# Tuning a minibinder against a GIY-YIG nuclease family protein

The target is a GIY-YIG nuclease family protein, or possibly one domain of it. Its binding site spans helical surface and an intervening loop.

Target sequence: MDKPSRKALKEQYQSRKVVGGVYCIRCSGRDHVWFRATTNMQGAKNRFLFSLSTDLCPEICMMDAWKESGASQFSFEVIEEMEKKETQTEQEFSDDVNTLLELWLEKQQEK

Starting binder sequence: SKEDKKMLRQLKTFYNEQVAAKKLYEKKLKKTSSKENKEEYTRIIKFAKENIAKAQKLIKEYMRKIAASQ

The predicted pose of the binder on its target:
């Protein structure tokens, strides 16, 4: 993709939306799932795709599964998105996505 | 190519993050007396060291790839 013009960059910057939320990484071969909160969902997805293409395990807790099952058995799934409001500070948004994760984990345990 | 240069930038960023994580947890390891924390921080440091080594190899690979395409 060609680099956008200076004017397009300014408009993108001024109108950009910040989307975070809860995602999971799943290893189908081991029936393992790891839930995570992020303030930047596109960034989290990009980081996961980087891990797949480089065979660099994303997190230490996944290392055994990564080595045993292979990177190709891992997937990234968006669970719930949350858009940052312009009235929120970054810390307030971070607290909200972490709370969302806690609520999600609670529901998983109630089964 | 553009994709190769993007990958090289991502690899360098990843490398720097792993170096920073290693240094952080080495400091934490020195300060803790908890056996559980010592074991955890040691595992984290080992993971970072492995990532650093692998990232260095990939960085070299992509630098060669970019040089060959010029």
């Amino acid at each position: 993709m060609d680099k956008p013009s200076r004017k397009a960059l300014k408009e993108q910057y001024q109108s950009r939306k910040v989307v975070g939320g809860v995602y999971c990484i799943r290893c189908s071969g081991r029936d393992h799932v790891w839930f995570r909160a992020t303030t930047n969902m596109q960034g989290a997805k990009n980081r996961f795709l980087f891990s797949l293409s480089t065979d660099l395990c994303p997190e230490i807790c996944m290392m055994d599964a990564w080595k045993e099952s292979g990177a190709s058995q891992f997937s990234f799934e968006v669970i719930e998105e949350m858009e940052k409001k312009e009235t929120q500070t970054e810390q307030e948004f971070s607290d909200d996505v972490n709370t969302l994760l806690e609520l999600w984990l609670e529901k998983q345990q109630e089964k | 190519s553009k994709e190769d240069k993007k990958m090289l930038r991502q690899l360098k960023t990843f490398y720097n993050e792993q170096v920073a994580a290693k240094k952080l947890y080495e400091k934490k390891l020195k300060k803790t007396s908890s056996k559980e924390n010592k074991e955890e921080y040691t595992r984290i440091i080992k993971f970072a060291k492995e990532n650093i080594a692998k990232a260095q190899k990939l960085i070299k690979e992509y630098m060669r790839k970019i040089a060959a395409s010029q």

The site offers the hydrophobic Phe50, Leu56, Cys57, Ile60 and Met63, along with the charged Arg47, Asp55, Asp64 and Lys67. The 70-residue binder meets it with two helices.

Every structure and effect described here is computed, and none is measured. Each candidate is made from the best design so far, called the template, and compared with it. Substituted residues always belong to the binder.

## 1. Positions 14, 54 and 58

This candidate has tryptophan in place of Phe14, aspartate in place of Lys54 and tyrosine in place of Leu58. Phe14, on helix 1, touches target Phe50 and Leu56. On helix 2, Lys54 forms a salt bridge and a backbone hydrogen bond with target Asp55, while Leu58 meets target Thr54.

According to the structural model, these substitutions decrease binding, so the template stays.

The binder adopts a different pose. Trp14 reaches target Ile60 and Met63 and hydrogen-bonds to the Cys57 backbone, but Asp54 and Tyr58 find no lasting partner. Putting a negative charge beside target Asp55 plausibly contributes.

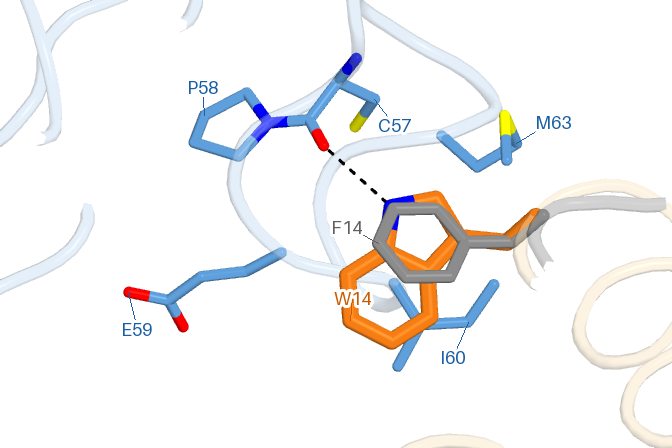
Tryptophan (orange) in place of Phe14 (gray), with target Cys57, Pro58, Glu59, Ile60 and Met63 (blue) and the old binder laid onto the new pose. Dashes in these pictures mark polar contacts in a single prediction; the text follows the consensus of the predictions, so the two can differ.

## 2. Positions 11 and 17

Helix 1 receives valine in place of Leu11, which touches target Phe50, and aspartate in place of Glu17, which forms a salt bridge with target Arg47.

Given this pair, the model expects improved binding, and the candidate becomes the template.

Val11 still meets target Phe50, while the shorter Asp17 loses the bridge. Elsewhere, binder Arg43 pairs with target Asp64 and binder Gln18 reaches target Ile60. These indirect gains may outweigh the losses, since contacts at the substituted positions do not explain the result.

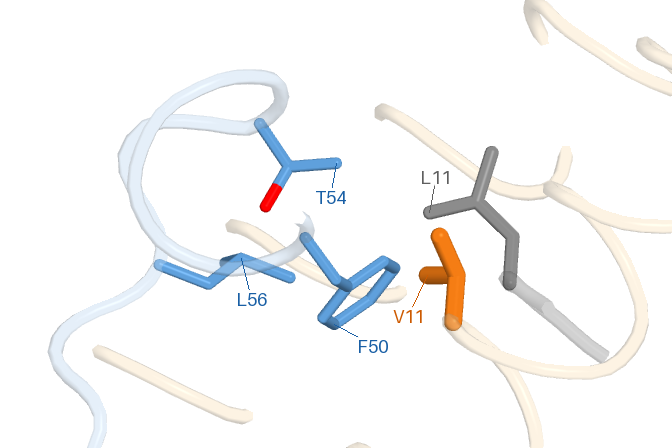
Valine in place of Leu11, with target Phe50, Thr54 and Leu56.

## 3. Positions 21 and 43

Next come proline in place of Ala21, which grazes target Ile60, and tyrosine in place of Arg43, the partner of target Asp64.

With both included, the binder is predicted to fall far short of the template, which is retained.

Pro21 makes no stable contact, and Tyr43 lies against target Ile60 and Met63 without the salt bridge. Losing that charge pair could be costly, as could proline's tendency to disrupt a helix.

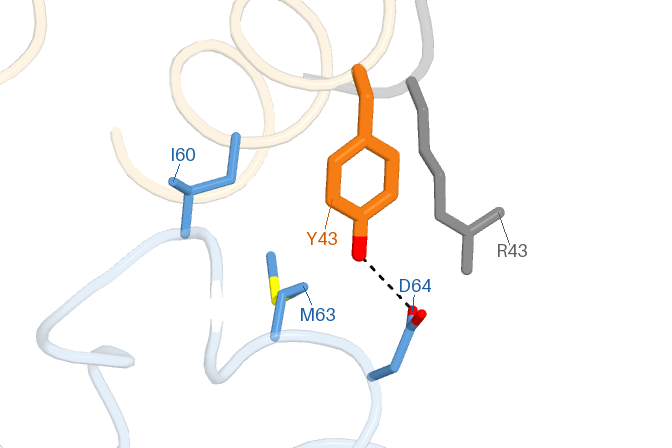
Tyrosine in place of Arg43, with target Ile60, Met63 and Asp64.

## 4. Positions 18 and 58

This candidate carries methionine in place of Gln18 and phenylalanine in place of Leu58. The old residues touch target Ile60 and Leu56, respectively.

The computed effect is unfavorable for binding, and neither is kept.

Both contacts persist, and Phe58 adds target Thr54. Binder Phe47 and Asn51, however, lose touch with target Asp64 and Met63, respectively. The new side chains may disturb the fit, but no clear cause emerges.

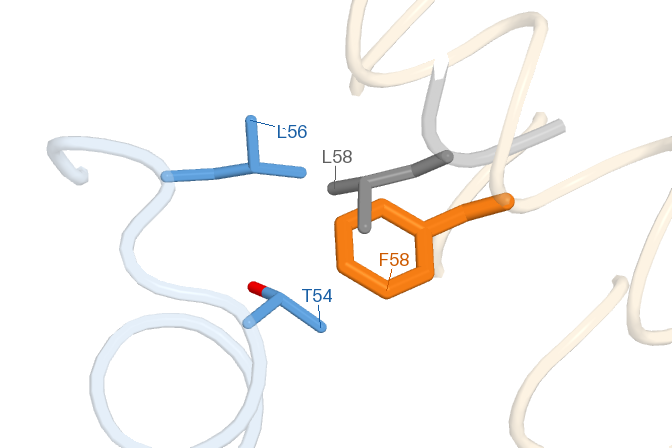
Phenylalanine in place of Leu58, with target Thr54 and Leu56.

## 5. Positions 10 and 50

Here valine stands in place of Gln10, which rests on target Phe50, and aspartate in place of Glu50, which pairs with target Lys67.

This binder is expected to bind less avidly than the template and is set aside.

The pose shifts. Val10 touches target Arg47 and Phe50, while Asp50 has no steady partner. Aspartate keeps glutamate's charge but is one carbon shorter, perhaps too short to reach the lysine.

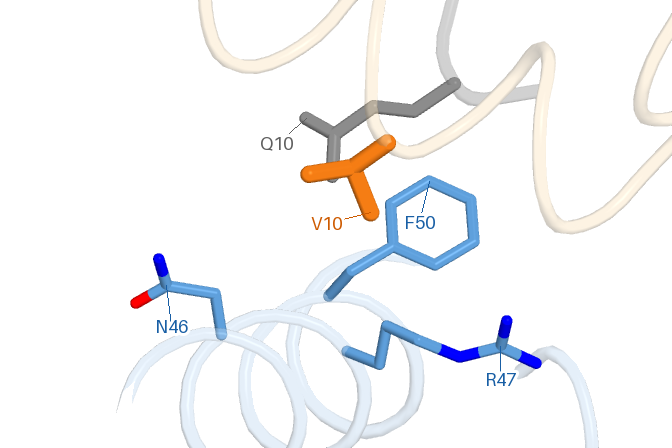
Valine in place of Gln10, with target Asn46, Arg47 and Phe50.

## 6. Positions 21 and 44

The substitutions are tryptophan in place of Ala21 and valine in place of Ile44. Both old residues touch target Ile60, the alanine only lightly.

Under these changes, modelled binding is far worse, and the template stands.

Both new residues contact target Ile60, but binder Gln18 no longer does. A bulky indole may crowd this spot, and valine may fill the isoleucine's space less well.

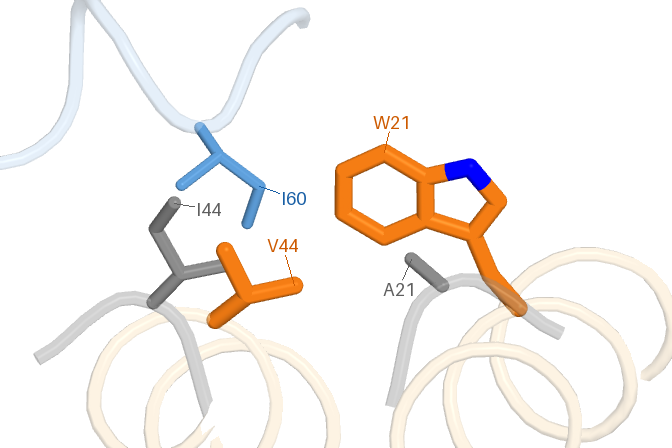
Valine in place of Ile44 and tryptophan in place of Ala21, with target Ile60.

## 7. Positions 43, 51 and 55

Helix 2 takes leucine in place of Arg43, glycine in place of Asn51 and arginine in place of Ala55. In that order, the old residues pair with target Asp64, touch Met63 and brush Leu56.

According to the structural model, the combination greatly decreases binding, so it is dropped.

No reliable pose emerges from which to read contacts. Leucine cannot form the salt bridge, and glycine tends to loosen helices, so either might contribute.

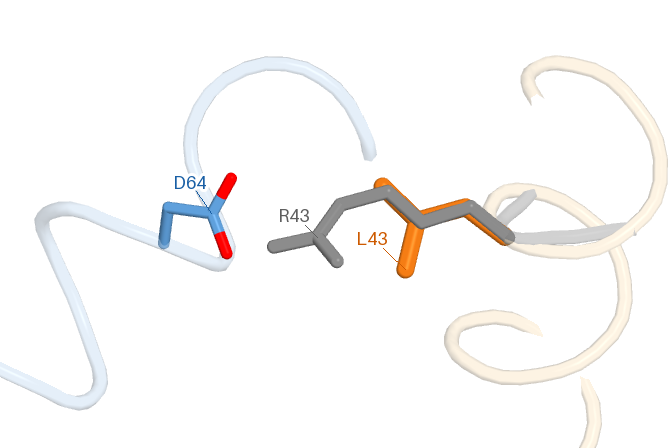
Leucine in place of Arg43, with target Asp64 and the variant laid onto the earlier design's pose.

## 8. Positions 11 and 14

Leucine returns in place of Val11, which touches target Phe50, alongside tyrosine in place of Phe14, which in this template touches target Leu56.

Given these substitutions, the model expects improved binding, making this the new template.

Leu11 meets target Phe50. Tyr14 spans target Phe50 and Leu56 and hydrogen-bonds to the Cys57 backbone, while binder Met7 regains target Thr54. Tyrosine plausibly suits the loop by combining aromatic packing with a hydroxyl, though the larger Leu11 may share the credit.

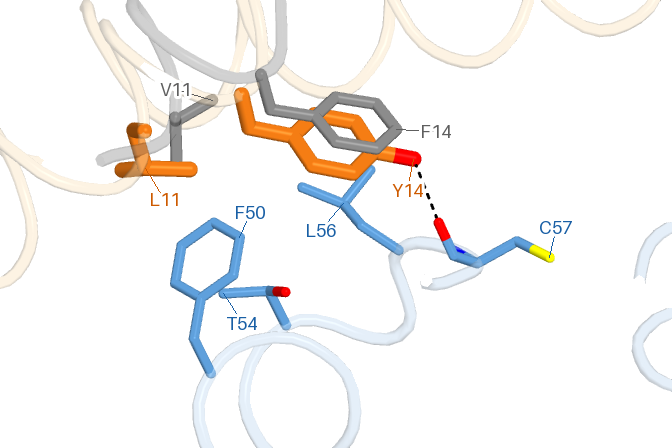
Tyrosine in place of Phe14 and leucine in place of Val11, with target Phe50, Thr54, Leu56 and Cys57.

## 9. Positions 47 and 51

This candidate has glutamate in place of Phe47, which covers target Cys57, Ile60, Met63 and Lys67, and tryptophan in place of Asn51, which now skims target Leu56.

As long as both are included, the binder is predicted to trail the template by a wide margin. Neither is carried forward.

Glu47 keeps target Met63 and forms a salt bridge with Lys67, while Trp51 meets target Leu56, Cys57 and Trp66. These gains apparently cannot offset trading a ring for a charge on a largely hydrophobic patch.

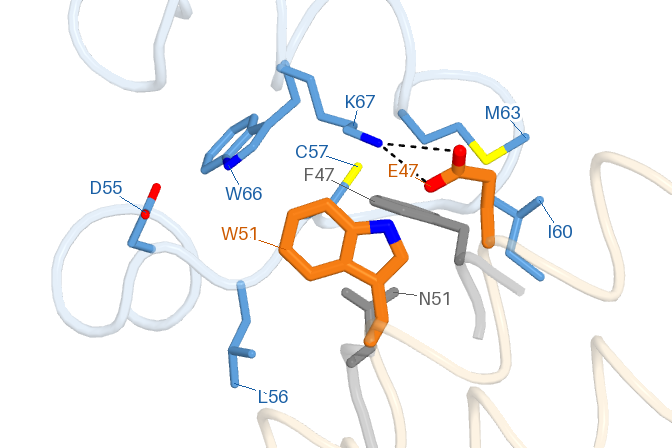
Glutamate in place of Phe47 and tryptophan in place of Asn51, with target residues including Leu56, Cys57, Met63, Trp66 and Lys67.

## 10. Positions 10, 40 and 50

Methionine goes in place of Gln10, arginine in place of Glu40 and tryptophan in place of Glu50. The old residues respectively touch target Phe50, graze Met63 and pair with Lys67.

The predicted effect is unfavorable for binding, leaving the template unchanged.

Met10 keeps target Phe50, Arg40 has no lasting contact, and Trp50 spreads over target Cys57, Met63, Trp66 and Lys67. The salt bridge disappears, as does binder Tyr14's hydrogen bond, suggesting that the added packing costs useful polar contacts.

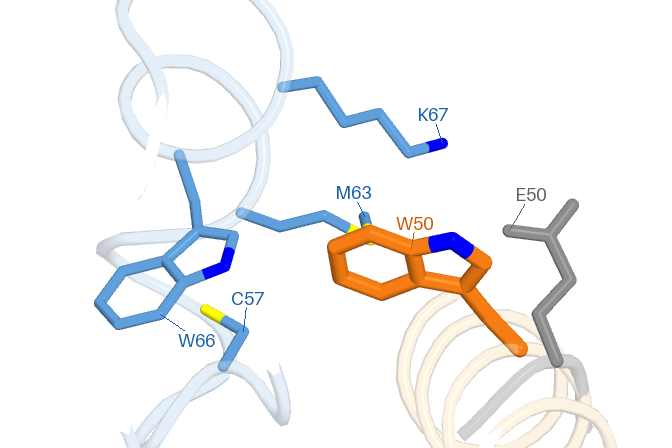
Tryptophan in place of Glu50, with target Cys57, Met63, Trp66 and Lys67.

## 11. Positions 17, 48 and 63

This candidate combines glutamate in place of Asp17, leucine in place of Ala48 and glutamate in place of the binder's own Met63. Ala48 just reaches target Ile60, and the other two make no steady target contact.

The binder is expected to bind more avidly than the template, and replaces it.

Glu17 restores the salt bridge to target Arg47. Leu48 settles against target Ile60, joined by binder Tyr25, while Glu63 remains unengaged. Better coverage of that isoleucine and the recovered charge pair are both plausible contributors.

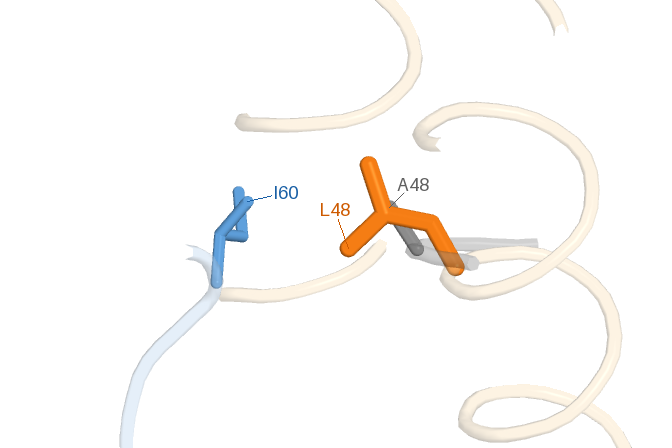
Leucine in place of Ala48, with target Ile60.

## 12. Positions 10, 14 and 51

Now phenylalanine stands in place of Gln10, leucine in place of Tyr14 and tryptophan in place of Asn51. Gln10 touches target Phe50, Tyr14 engages target Phe50, Leu56 and Cys57, and Asn51 brushes target Leu56.

Under these substitutions, computed binding is worse, so the template holds.

Phe10 meets target Arg47 and Phe50, while Leu14 keeps only Phe50. Trp51 takes over the contact with target Leu56 and the hydrogen bond to the Cys57 backbone, but seemingly does not make up for the tyrosine.

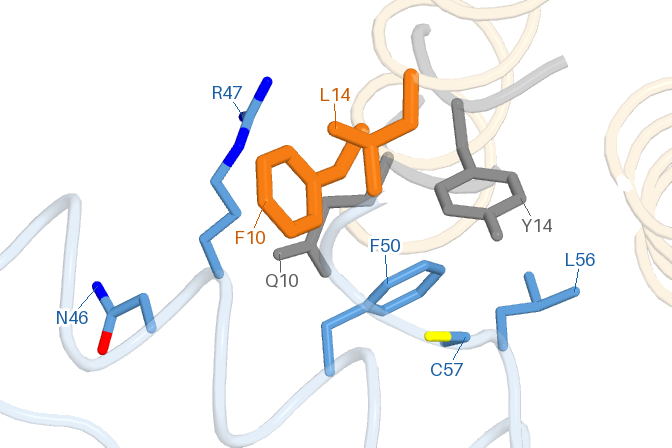
Leucine in place of Tyr14 and phenylalanine in place of Gln10, with target Asn46, Arg47, Phe50, Leu56 and Cys57.

## 13. Positions 10 and 47

This candidate has methionine in place of Gln10, which rests on target Phe50, and leucine in place of Phe47, which contacts target Cys57, Met63 and Lys67.

According to the structural model, the pair leaves binding about the same, and the template stays.

Met10 retains target Phe50, and Leu47 sits against target Ile60 and Met63. Binder Glu50 also pairs with target Lys67. Hydrophobic character may therefore matter more at position 47 than an aromatic ring.

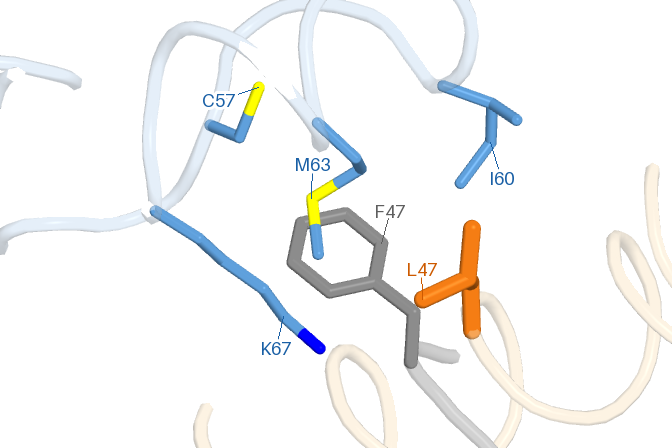
Leucine in place of Phe47, with target Cys57, Ile60, Met63 and Lys67.

## 14. Positions 24 and 48

Lysine goes in place of Leu24, which has no stable target contact, and valine in place of Leu48, which touches target Ile60.

Given both, the model expects essentially unaltered binding, and neither is adopted.

Lys24 stays unengaged, Val48 keeps target Ile60, and binder Lys54 adds a hydrogen bond to the target's Thr54 backbone. A smaller branched side chain seems sufficient at position 48.

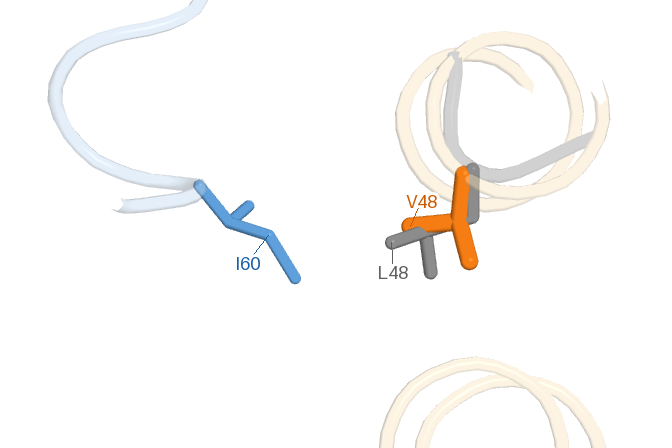
Valine in place of Leu48, with target Ile60.

## 15. Positions 14, 43 and 47

The substitutions are leucine in place of Tyr14, aspartate in place of Arg43 and histidine in place of Phe47. Tyr14 engages target Phe50, Leu56 and Cys57, Arg43 pairs with target Asp64, and Phe47 covers target Cys57, Met63 and Lys67.

With all three included, the binder is predicted to underperform the template greatly and is discarded.

Leu14 keeps only target Leu56, and His47 touches target Met63 and hydrogen-bonds to Asp64. Asp43 brings its negative charge close to that same aspartate. Repulsion probably compounds the reduced packing, and binder Glu17 loses its salt bridge too.

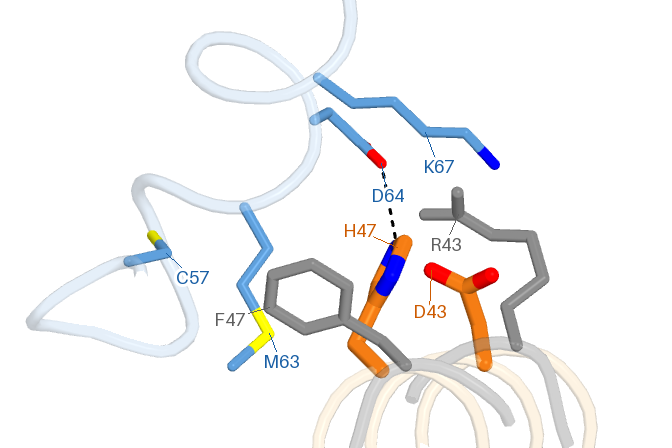
Histidine in place of Phe47 and aspartate in place of Arg43, with target Cys57, Met63, Asp64 and Lys67.

## 16. Positions 7 and 55

This candidate carries asparagine in place of Met7, which lies across target Phe50 and Thr54, and valine in place of Ala55, which grazes target Leu56.

The modelled effect is unfavorable for binding, so the template remains.

Val55 contacts target Leu56, but Asn7 keeps only target Phe50. Binder Tyr14 loses that phenylalanine, and binder Glu17 parts from target Arg47. A shorter, polar residue at position 7 may seat helix 1 less securely.

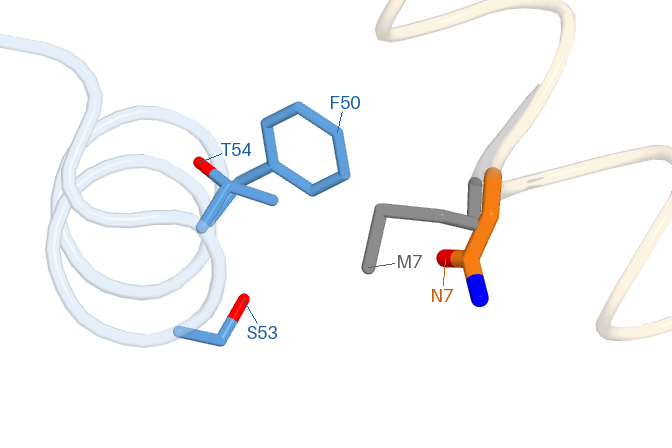
Asparagine in place of Met7, with target Phe50, Ser53 and Thr54.

## The resulting design

Candidate 11 is the best overall, with predicted binding far better than the start and a confidently modelled interface. Positions 11 and 17 are back to their starting residues, leaving tyrosine in place of Phe14, leucine in place of Ala48 and glutamate in place of binder Met63.

Final sequence: SKEDKKMLRQLKTYYNEQVAAKKLYEKKLKKTSSKENKEEYTRIIKFLKENIAKAQKLIKEYERKIAASQ

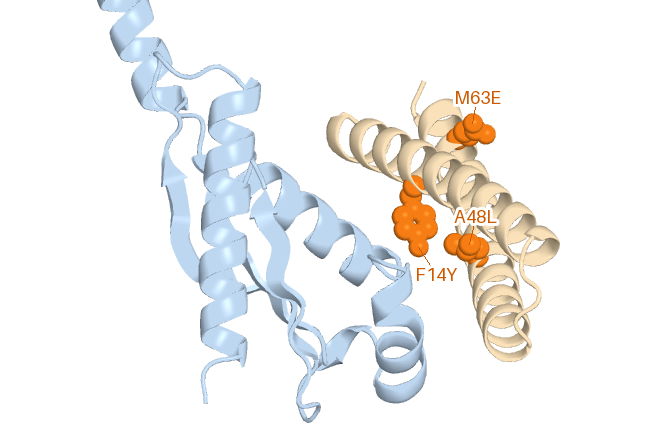
The whole final complex, with the target pale blue, the binder pale orange and side chains that differ from the start as orange spheres.

## What this target wants

Every candidate changes several residues, so preferences at single positions are inferences. On helix 1, the predictions favor surrounding target Phe50 with binder Met7, Gln10, Leu11 and Tyr14, the tyrosine also hydrogen-bonding to the target loop. On helix 2, they favor phenylalanine or leucine at position 47 against target Met63. Leucine or valine at 48 joins binder Ile44 and helix 1's Tyr25 around target Ile60, while binder Leu58 meets target Thr54.

Complementary charges frame this packing: binder Arg43 faces target Asp64, binder Lys54 faces target Asp55, and binder Glu17 faces target Arg47, although that last pair appears dispensable.

The predictions disfavor candidates that remove the positive charge at binder position 43 or 54, make 7 or 47 polar, put proline or tryptophan at 21, or put leucine or tryptophan at 14. Those with aromatic residues at 50, 51 or 58 also fare worse, even when they add contacts. Overall, the model favors well-fitted hydrophobic side chains that leave the surrounding polar contacts intact.